A four-helix minibinder on the helix and loops of a subtilisin inhibitor domain

The target is a subtilisin inhibitor domain-containing protein from Actinophytocola, a member of a family known for blocking serine proteases. The surface covered by the binder is built around one helix, flanked by loops, and it is chemically mixed. Valine, methionine and proline side chains offer greasy patches, histidines sit among them, and lysine, glutamate and arginine put charge around them. A binder here has to fill the apolar ground and answer the charges beside it. The binder studied was a minibinder of 94 residues folded as a bundle of helices. All the structures and outcomes described below were computed, by predicting each complex and scoring its binding interface, and none was measured.

Target sequence: MNLTRIGGALLAAALPFAVTGVASASTSTSLTLTLSSPDGVEEVVELECDPPGGSHPNAKSACVELHMAQGDFDKLADHQPSASCTMEYRPLTAEARGTWHGNPADWRHEFGNDCTLRAATGSVFRF
Starting binder sequence: QDEVEEFFQKVKKFLKKKLEELKKNPSKKGLDSLKAFLYYVDQILDDSFEKDMLAYFKNEKDREKFKKRYEKLKKELLKDLEEVKKKLKEIEKQ

In silico complex, binder last:
């Protein structure tokens, strides 16, 4: 007779409710960043900032630059060095979706080429 | 110019701009935001992050040079932030 098996089943019943606690995401940064082009090439990374992490290859610098902009993706350009870009048209669409410090983030912008993307977004879309 | 130097110059330019703005128009929100940013950068530059920063620095000498430059910049900034903090307390008394 295995009383241990019965006891284990009782503990499993509590997991579904407590593990799904919504409050764990309310104060953090978790962003899905997407770069896409008209030819169907798509790059997707996850960015976390508190602490820096996710699949983003440059998470530390991306998070610092995003903090400079206070989570406003349109203000990333204010913190980049000046750049001289060609007029080559090879468009890229940058998207950010998720949470920034517990607030919703939903941003999308098309850039004429990689140079203008980098000039506007710095390390945040360098993946 | 390498990516590590570019990153330092971005941080330096941002801190100098924010300090000038705070000196002109002191605010608790601005002060707290700048302090939070400094704390965040300190965490990224902590020794516990050293091996991640070594991926951007080719050697320990470059890493120590970067950290030393940042610490000097931060020391001067903190002196000026104390003056901003004093001004905010005087404004709150009025």
């Amino acid at each position: 007779m295995n009383l241990t098996r019965i006891g284990g089943a009782l503990l499993a019943a509590a997991l579904p409710f407590a593990v799904t606690g919504v409050a764990s995401a309310s104060t953090s940064t978790s962003l899905t960043l997407t770069l896409s082009s008209p030819d169907g090439v798509e790059e997707v990374v996850e960015l976390e900032c508190d602490p820096p992490g996710g699949s983003h290859p440059n998470a530390k610098s991306a998070c610092v630059e995003l903090h400079m902009a206070q989570g406003d993706f349109d203000k990333l350009a204010d913190h980049q060095p000046s750049a001289s870009c060609t007029m080559e048209y090879r468009p890229l669409t940058a998207e950010a979706r998720g949470t920034w410090h517990g607030n919703p983030a939903d941003w999308r912008h098309e850039f004429g080429n990689d140079c203008t993307l980098r000039a506007a977004t710095g390390s945040v879309f360098r993946f | 110019q390498d990516e590590v130097e570019e990153f330092f110059q971005k941080v330096k330019k941002f801190l100098k701009k924010k300090l000038e703005e705070l000196k002109k128009n002191p605010s608790k929100k601005g002060l707290d935001s700048l302090k939070a940013f400094l704390y965040y950068v300190d965490q990224i530059l902590d020794d516990s992050f050293e091996k991640d920063m070594l991926a951007y620095f080719k050697n320990e000498k470059d890493r120590e040079k970067f950290k030393k430059r940042y610490e000097k910049l931060k020391k001067e900034l903190l002196k000026d932030l104390e003056e901003v903090k004093k001004k905010l307390k005087e404004i709150e008394k009025q």

In the starting model, helix 1 of the binder laid Phe7 against the target's Ser61 and Val64, Val11 against Met68, and Phe14 against Met68 and His79. Binder Lys10 formed a salt bridge with the target's Glu65 and a hydrogen bond to Gln80, while Glu6 rested on Pro81. From helix 2, Phe37, Tyr40 and Ile44 covered a strip running from the target's Pro52 and Lys60 to His67 and Met68. Helix 3 brought Phe49 and Asp52 to Lys60 and Tyr56 to Asn58.

The first mutant carried F14Q. Binder Phe14, on helix 1, had been in contact with the target's Met68 and His79. The swap was predicted to diminish binding severely, and the model no longer placed the binder with confidence, so new contacts could not be read. A likely reason is that glutamine, polar and not aromatic, was a poor replacement for phenylalanine beside a methionine and a histidine. The parent sequence stayed as it was.

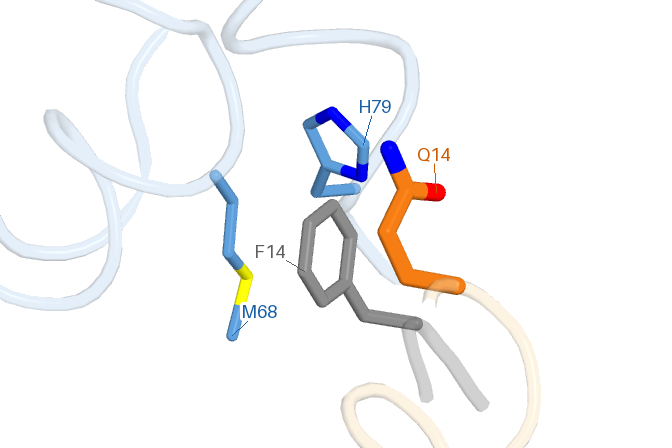
Close-up of F14Q, with the old side chain in gray, the new one in orange, and the target's Met68 and His79 in blue. Here and below, any dashes link polar atoms that lie close in one sampled model; a bond that most other predictions lack is treated as absent in the text.

Next came Y40F, on helix 2. Binder Tyr40 had lain against the target's Pro52, Cys63, Val64 and His67, and its side chain had hydrogen-bonded to the backbone of Cys49. Predicted affinity rose, and Phe40 was carried forward. The hydrogen bond was gone, but all four packing contacts remained. Elsewhere, binder Glu3 now touched the target's Arg126, Asp46 formed a salt bridge with Lys60, and Ser48 hydrogen-bonded to Lys60. Perhaps the hydroxyl had been a polar burden in a mostly apolar spot, costing more than its hydrogen bond returned.

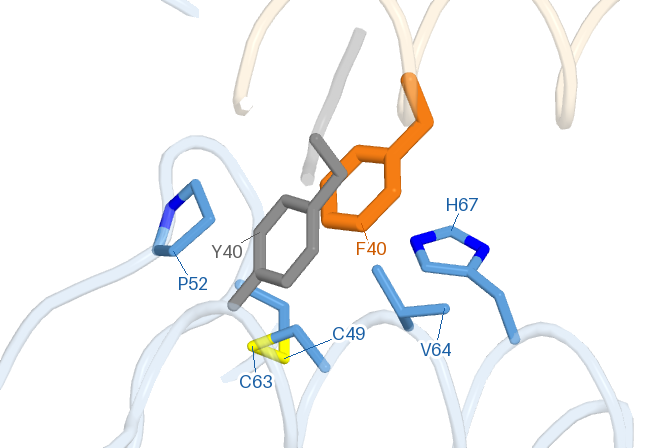
Close-up of Y40F beside the target's Cys49, Pro52, Cys63, Val64 and His67.

The third mutant tested M53S on helix 3, where binder Met53 only grazed the target's Ser61. Computed binding was essentially unchanged, and the swap was not kept. Ser53 made no lasting contact with the target. The salt bridge from binder Asp46 to Lys60 and the packing of Tyr56 on Asn58 also disappeared from the model, without a visible penalty. Met53 had contributed little contact, which may be why its loss was tolerated.

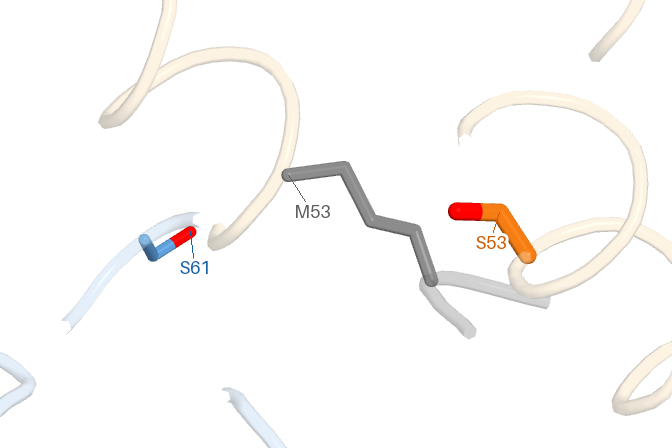
Close-up of M53S, with the target's Ser61 drawn.

Four swaps were then made together: Q43G, I44V, D46A and S48N. Binder Gln43 had no settled contact with the target. Ile44 lay against Pro52, Lys60 and Val64, Asp46 held its salt bridge with Lys60, and Ser48 hydrogen-bonded to the same lysine. The mutant was inferior by the score, and the parent sequence was retained. Val44 kept only Lys60, while Ala46 and Asn48 made no lasting contact. Binder Asp52 moved onto Lys60, but contacts from Glu3, Val11 and Tyr56 were lost. The loss of a negative charge near Lys60 and of apolar bulk at position 44 may both have mattered; the combination cannot separate them.

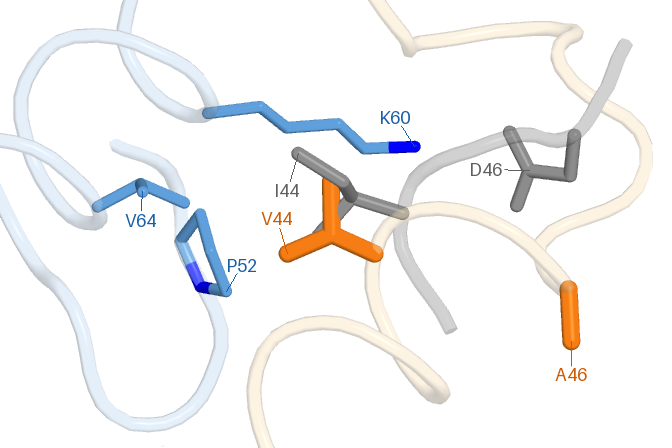
Close-up of I44V and D46A, with the target's Pro52, Lys60 and Val64.

Position 44 was then changed alone, with I44E. In the parent sequence, Ile44 still touched the target's Pro52, Lys60 and Val64. Predicted affinity fell sharply, and the swap was dropped. The binder had no trustworthy placement in the model, so any contact between Glu44 and Lys60 remained unknown. The likely trouble is that a charged side chain was put where an apolar one had met proline and valine; a lysine nearby did not make up for it.

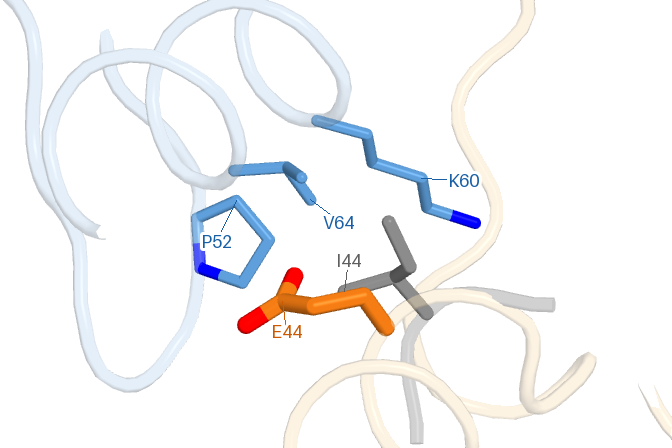
Close-up of I44E, showing the target's Pro52, Lys60 and Val64.

Another combined mutant held K10P, F37V, Y39V and Y56W. Binder Lys10 had paired with the target's Glu65 and hydrogen-bonded to Gln80. Phe37 had covered Val64, His67 and Met68, Tyr39 had no settled contact, and Tyr56 had both packed against and hydrogen-bonded to Asn58. By the score, this mutant was far inferior to the parent sequence, which went on unchanged. Pro10 touched His79 instead, Val37 lost Val64, and Trp56 kept its Asn58 contacts while adding Arg126. Contacts from binder Glu3 to Arg126 and Ile44 to Pro52 vanished. Losing the positive charge opposite Glu65 is one plausible cost, though four swaps share the result.

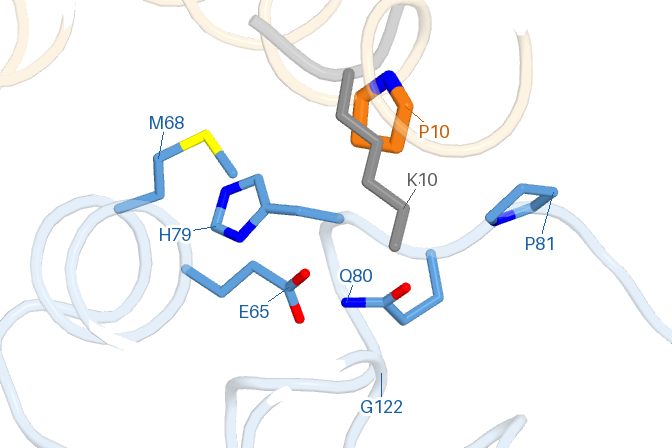
Close-up of K10P near the target's Glu65, Met68, His79, Gln80, Pro81 and Gly122.

The seventh mutant combined F7S, F37L, F40N and D46L. Binder Phe7 had rested on the target's Ser61 and Val64, Phe37 on Val64, His67 and Met68, and Phe40 on Pro52, Cys63, Val64 and His67, while Asp46 had been paired with Lys60. Computed binding went down by a wide margin, and none of the swaps was kept. The model gave no dependable placement from which to read new contacts. Two aromatic residues had become polar and an acid had become apolar, changes that plausibly worked against this surface, but no single swap can be blamed.

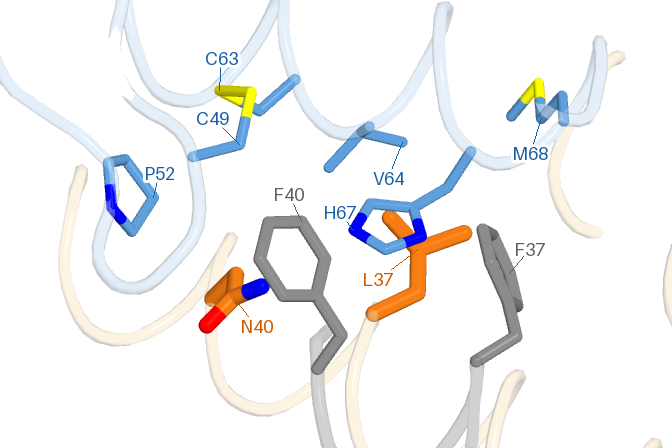
Close-up of F40N and F37L, with the target's Cys49, Pro52, Cys63, Val64, His67 and Met68.

D52T came next, on helix 3. Binder Asp52 made only slight contact with the target's Lys60 in the parent sequence. The swap was predicted to diminish binding greatly, and Asp52 remained. Thr52 had no lasting contact, and the whole binder shifted. Lys17 gained a hydrogen bond to the backbone of Asp78, and Ala55 and Tyr56 moved onto Pro52, but Glu3 lost Arg126 and Phe7 lost Ser61. Removing a negative charge near a lysine may have contributed, although so slight a contact does not explain so large a drop.

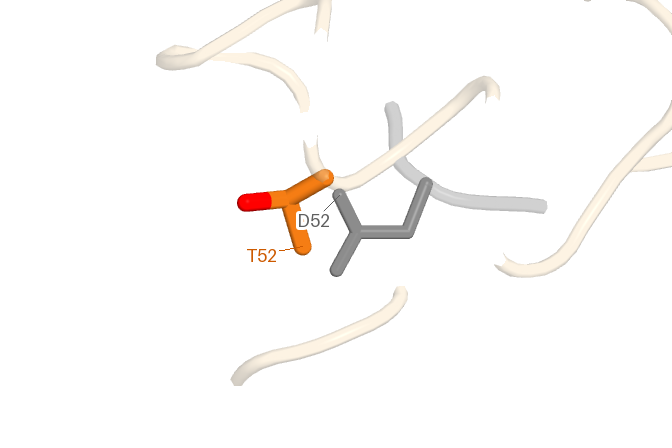
Close-up of D52T, where no target residue is close enough to be drawn.

The same position was then given D52E, again replacing an aspartate that only brushed the target's Lys60. The mutant was superior by the score, and Glu52 joined the parent sequence. Its side chain lay against Asn58 and Lys60 and hydrogen-bonded to the backbone of Ala59, Lys60 and Ser61. The backbone of binder Ile44 also gained a hydrogen bond to Lys60. Glutamate keeps the negative charge of aspartate on a longer side chain, and that extra length probably let it engage the target more fully.

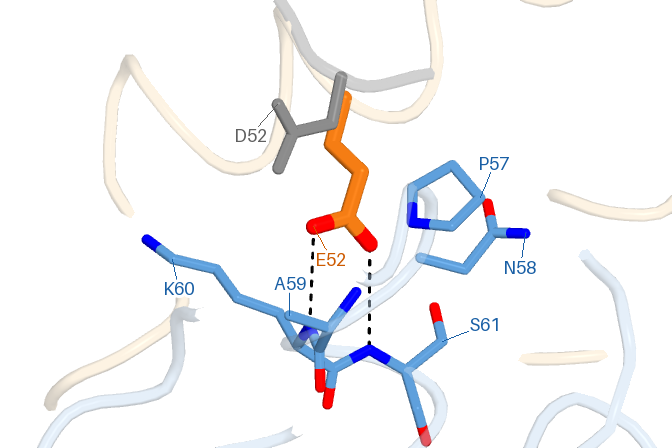
Close-up of D52E with the target's Pro57, Asn58, Ala59, Lys60 and Ser61.

The following mutant joined E3G, D46H, F49R and E52V. Binder Glu3 had a salt bridge with the target's Arg126, Asp46 had one with Lys60, Phe49 packed against Lys60, and Glu52 had the contacts just described. Predicted affinity was about level with that of the parent sequence, which was kept. Gly3, His46 and Arg49 made no lasting contacts, and Val52 just reached Pro51. The binder sat in a different pose, so these losses cannot be weighed one by one, and the contacts do not explain how the score held up.

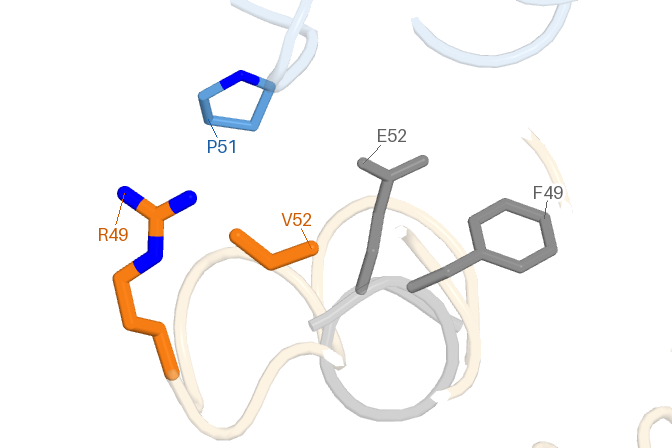
Close-up of E52V and F49R, with the target's Pro51 drawn.

F7Y, D46L, E52A and Y56E were next tried together. Binder Phe7 lay on the target's Ser61 and Val64, Asp46 was paired with Lys60, Glu52 held the stretch from Asn58 to Ser61, and Tyr56 contacted Asn58 and Arg126. Predicted affinity was much lower, and the parent sequence stood. No reliable pose emerged to show new contacts. The mutant gave up two acids that had been engaged around Lys60, a plausible part of the loss, but the four effects cannot be separated.

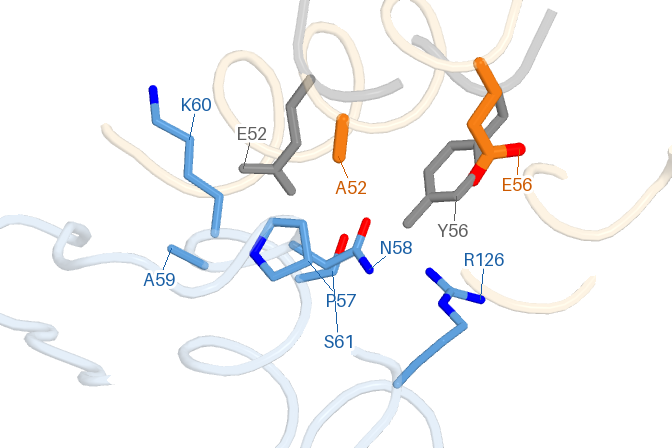
Close-up of E52A and Y56E, with the target's Pro57, Asn58, Ala59, Lys60, Ser61 and Arg126.

A36E tested a helix 2 position where binder Ala36 had no settled contact with the target. Computed binding held steady, and the alanine stayed. Glu36 made no lasting contact either, so the added charge probably had nothing close by to act on.

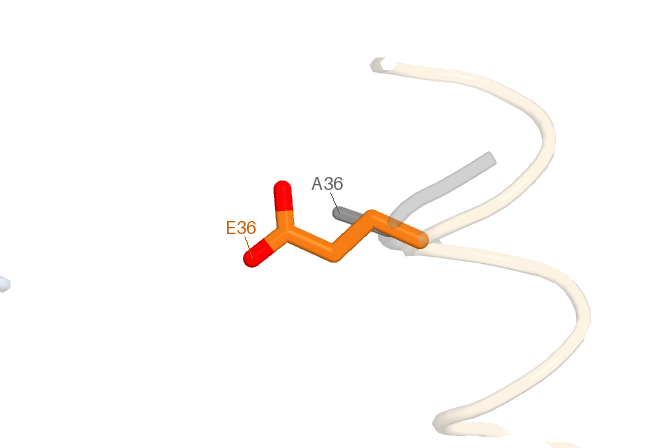
Close-up of A36E, where no target residue is close enough to be drawn.

E6D shortened an acid on helix 1. Binder Glu6 had rested against the target's Pro81. The score was much the same, and Glu6 was retained. Asp6 only skimmed Pro81. The charge was unchanged and the partner was an uncharged proline, so little may have hung on the lost length.

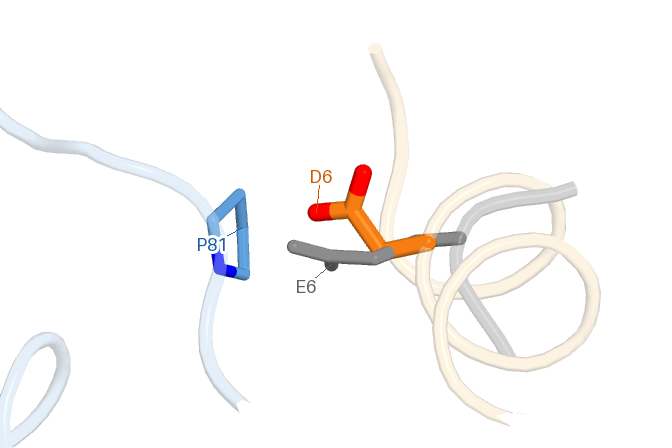
Close-up of E6D beside the target's Pro81.

Q9M, also on helix 1, replaced a binder glutamine with no settled contact. The swap was predicted to leave binding about where it was, and it was not carried forward. Met9 found no lasting contact, so its apolar side chain probably gained nothing from the target.

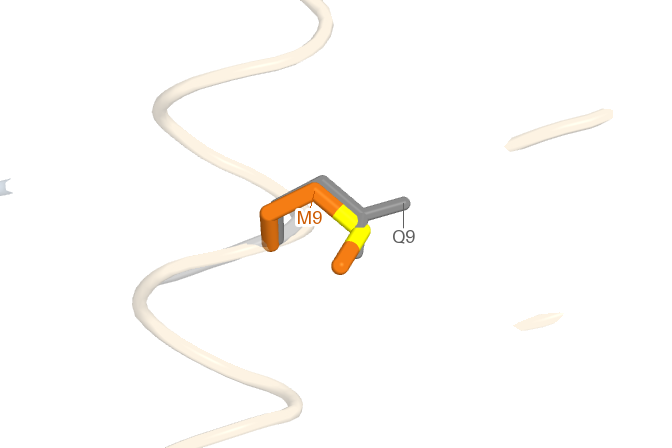
Close-up of Q9M, with no target residue near enough to be drawn.

Another group comprised Q43A, I44V, M53L and K74E. Binder Gln43 and Lys74 had no settled contacts, and Met53 only grazed the target's Ser61. Ile44 packed against Pro52, Lys60 and Val64, and its backbone hydrogen-bonded to Lys60. Predicted affinity barely moved, so the parent sequence was left alone. Val44 kept the backbone hydrogen bond and its contacts with Lys60 and Val64, but lost Pro52. Leu53 still just grazed Ser61, and Glu52 gained Pro57. Valine is smaller than isoleucine but equally apolar, which may explain why most of the contact survived.

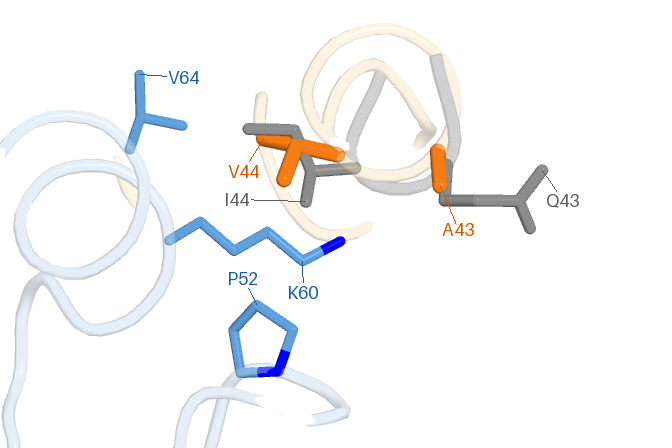
Close-up of I44V and Q43A, showing the target's Pro52, Lys60 and Val64.

F7L changed the binder's Phe7, which lay against the target's Ser61 and Val64. By the score, the two versions were nearly equal, and Phe7 was kept. Leu7 held both contacts. Tyr56 gained a hydrogen bond to the backbone of Pro57, while contacts from Glu6 to Pro81 and Val11 to Met68 disappeared, as did the backbone hydrogen bond from Ile44 to Lys60. Leucine, also large and apolar, was probably an adequate substitute here.

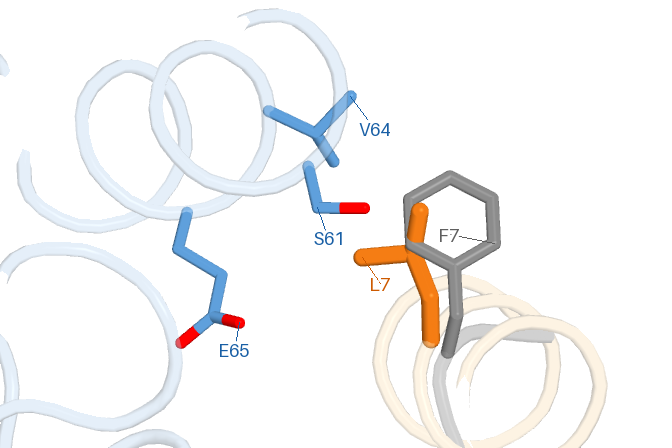
Close-up of F7L, with the target's Ser61, Val64 and Glu65.

The last mutant combined F40V, S48G, R63K and L81M. Binder Phe40 had lain against the target's Pro52, Cys63, Val64 and His67, and Ser48 had hydrogen-bonded to Lys60; Arg63 and Leu81, on helix 4, had no settled contacts. The mutant was predicted to boost binding, and all four swaps were adopted. Val40 kept only His67, Gly48 just grazed Lys60, and Lys63 and Met81 stayed without lasting contact. Glu52 gained Pro57, while the backbone hydrogen bond from Ile44 to Lys60 was lost. The contacts do not explain the gain, and no one swap can be credited.

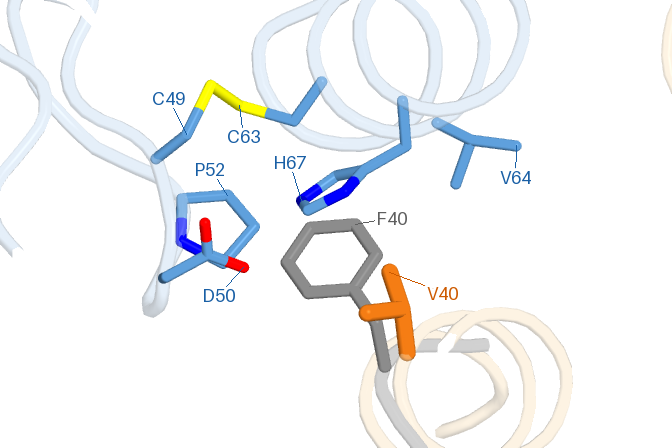
Close-up of F40V, with the target's Cys49, Asp50, Pro52, Cys63, Val64 and His67.

This last mutant was the best design overall, with a predicted affinity far higher than that of the starting sequence. It differed from the start by Y40V, S48G, D52E, R63K and L81M.

Final binder sequence: QDEVEEFFQKVKKFLKKKLEELKKNPSKKGLDSLKAFLYVVDQILDDGFEKEMLAYFKNEKDKEKFKKRYEKLKKELLKDMEEVKKKLKEIEKQ

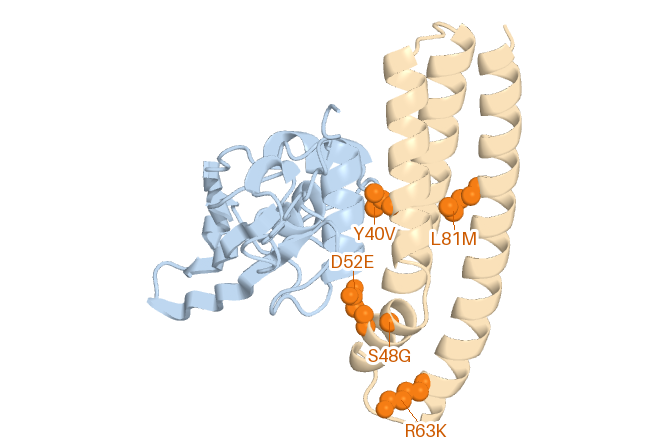
The whole final complex, with the target in pale blue, the binder in pale orange, and side chains that differ from the start shown as orange spheres.

Taken together, the predictions favor a binder that meets this target with an apolar core and well-placed charges around it. On helix 1, position 14 called for an aromatic residue rather than glutamine against Met68 and His79, and position 7 accepted phenylalanine or leucine against Ser61 and Val64. On helix 2, Phe37 covered Val64, His67 and Met68; its smaller replacements appeared only in losing combinations, so their own effect is unsettled. Position 40 favored phenylalanine over tyrosine, and valine served there within a winning group. Position 44 suited isoleucine; glutamate was strongly disfavored, while valine gave mixed results in combinations.

Around Lys60, the clearest preference was for glutamate at position 52, ahead of aspartate and far ahead of threonine. Asp46 added a second negative charge there, Lys10 answered Glu65, and Glu3 and Tyr56 reached Arg126. These four were changed only in groups, so their separate worth remains uncertain. Positions 6, 9, 36 and 53 tolerated the single swaps tried and look like poor places to seek large gains. What the predictions advise against is a polar or charged side chain in place of the apolar ones at 14 and 44, and the loss of the acid at 52, although one combined mutant without that acid held level in a different pose. Contact lists are a guide rather than a verdict, since the final group of swaps scored better while touching less of the target at position 40.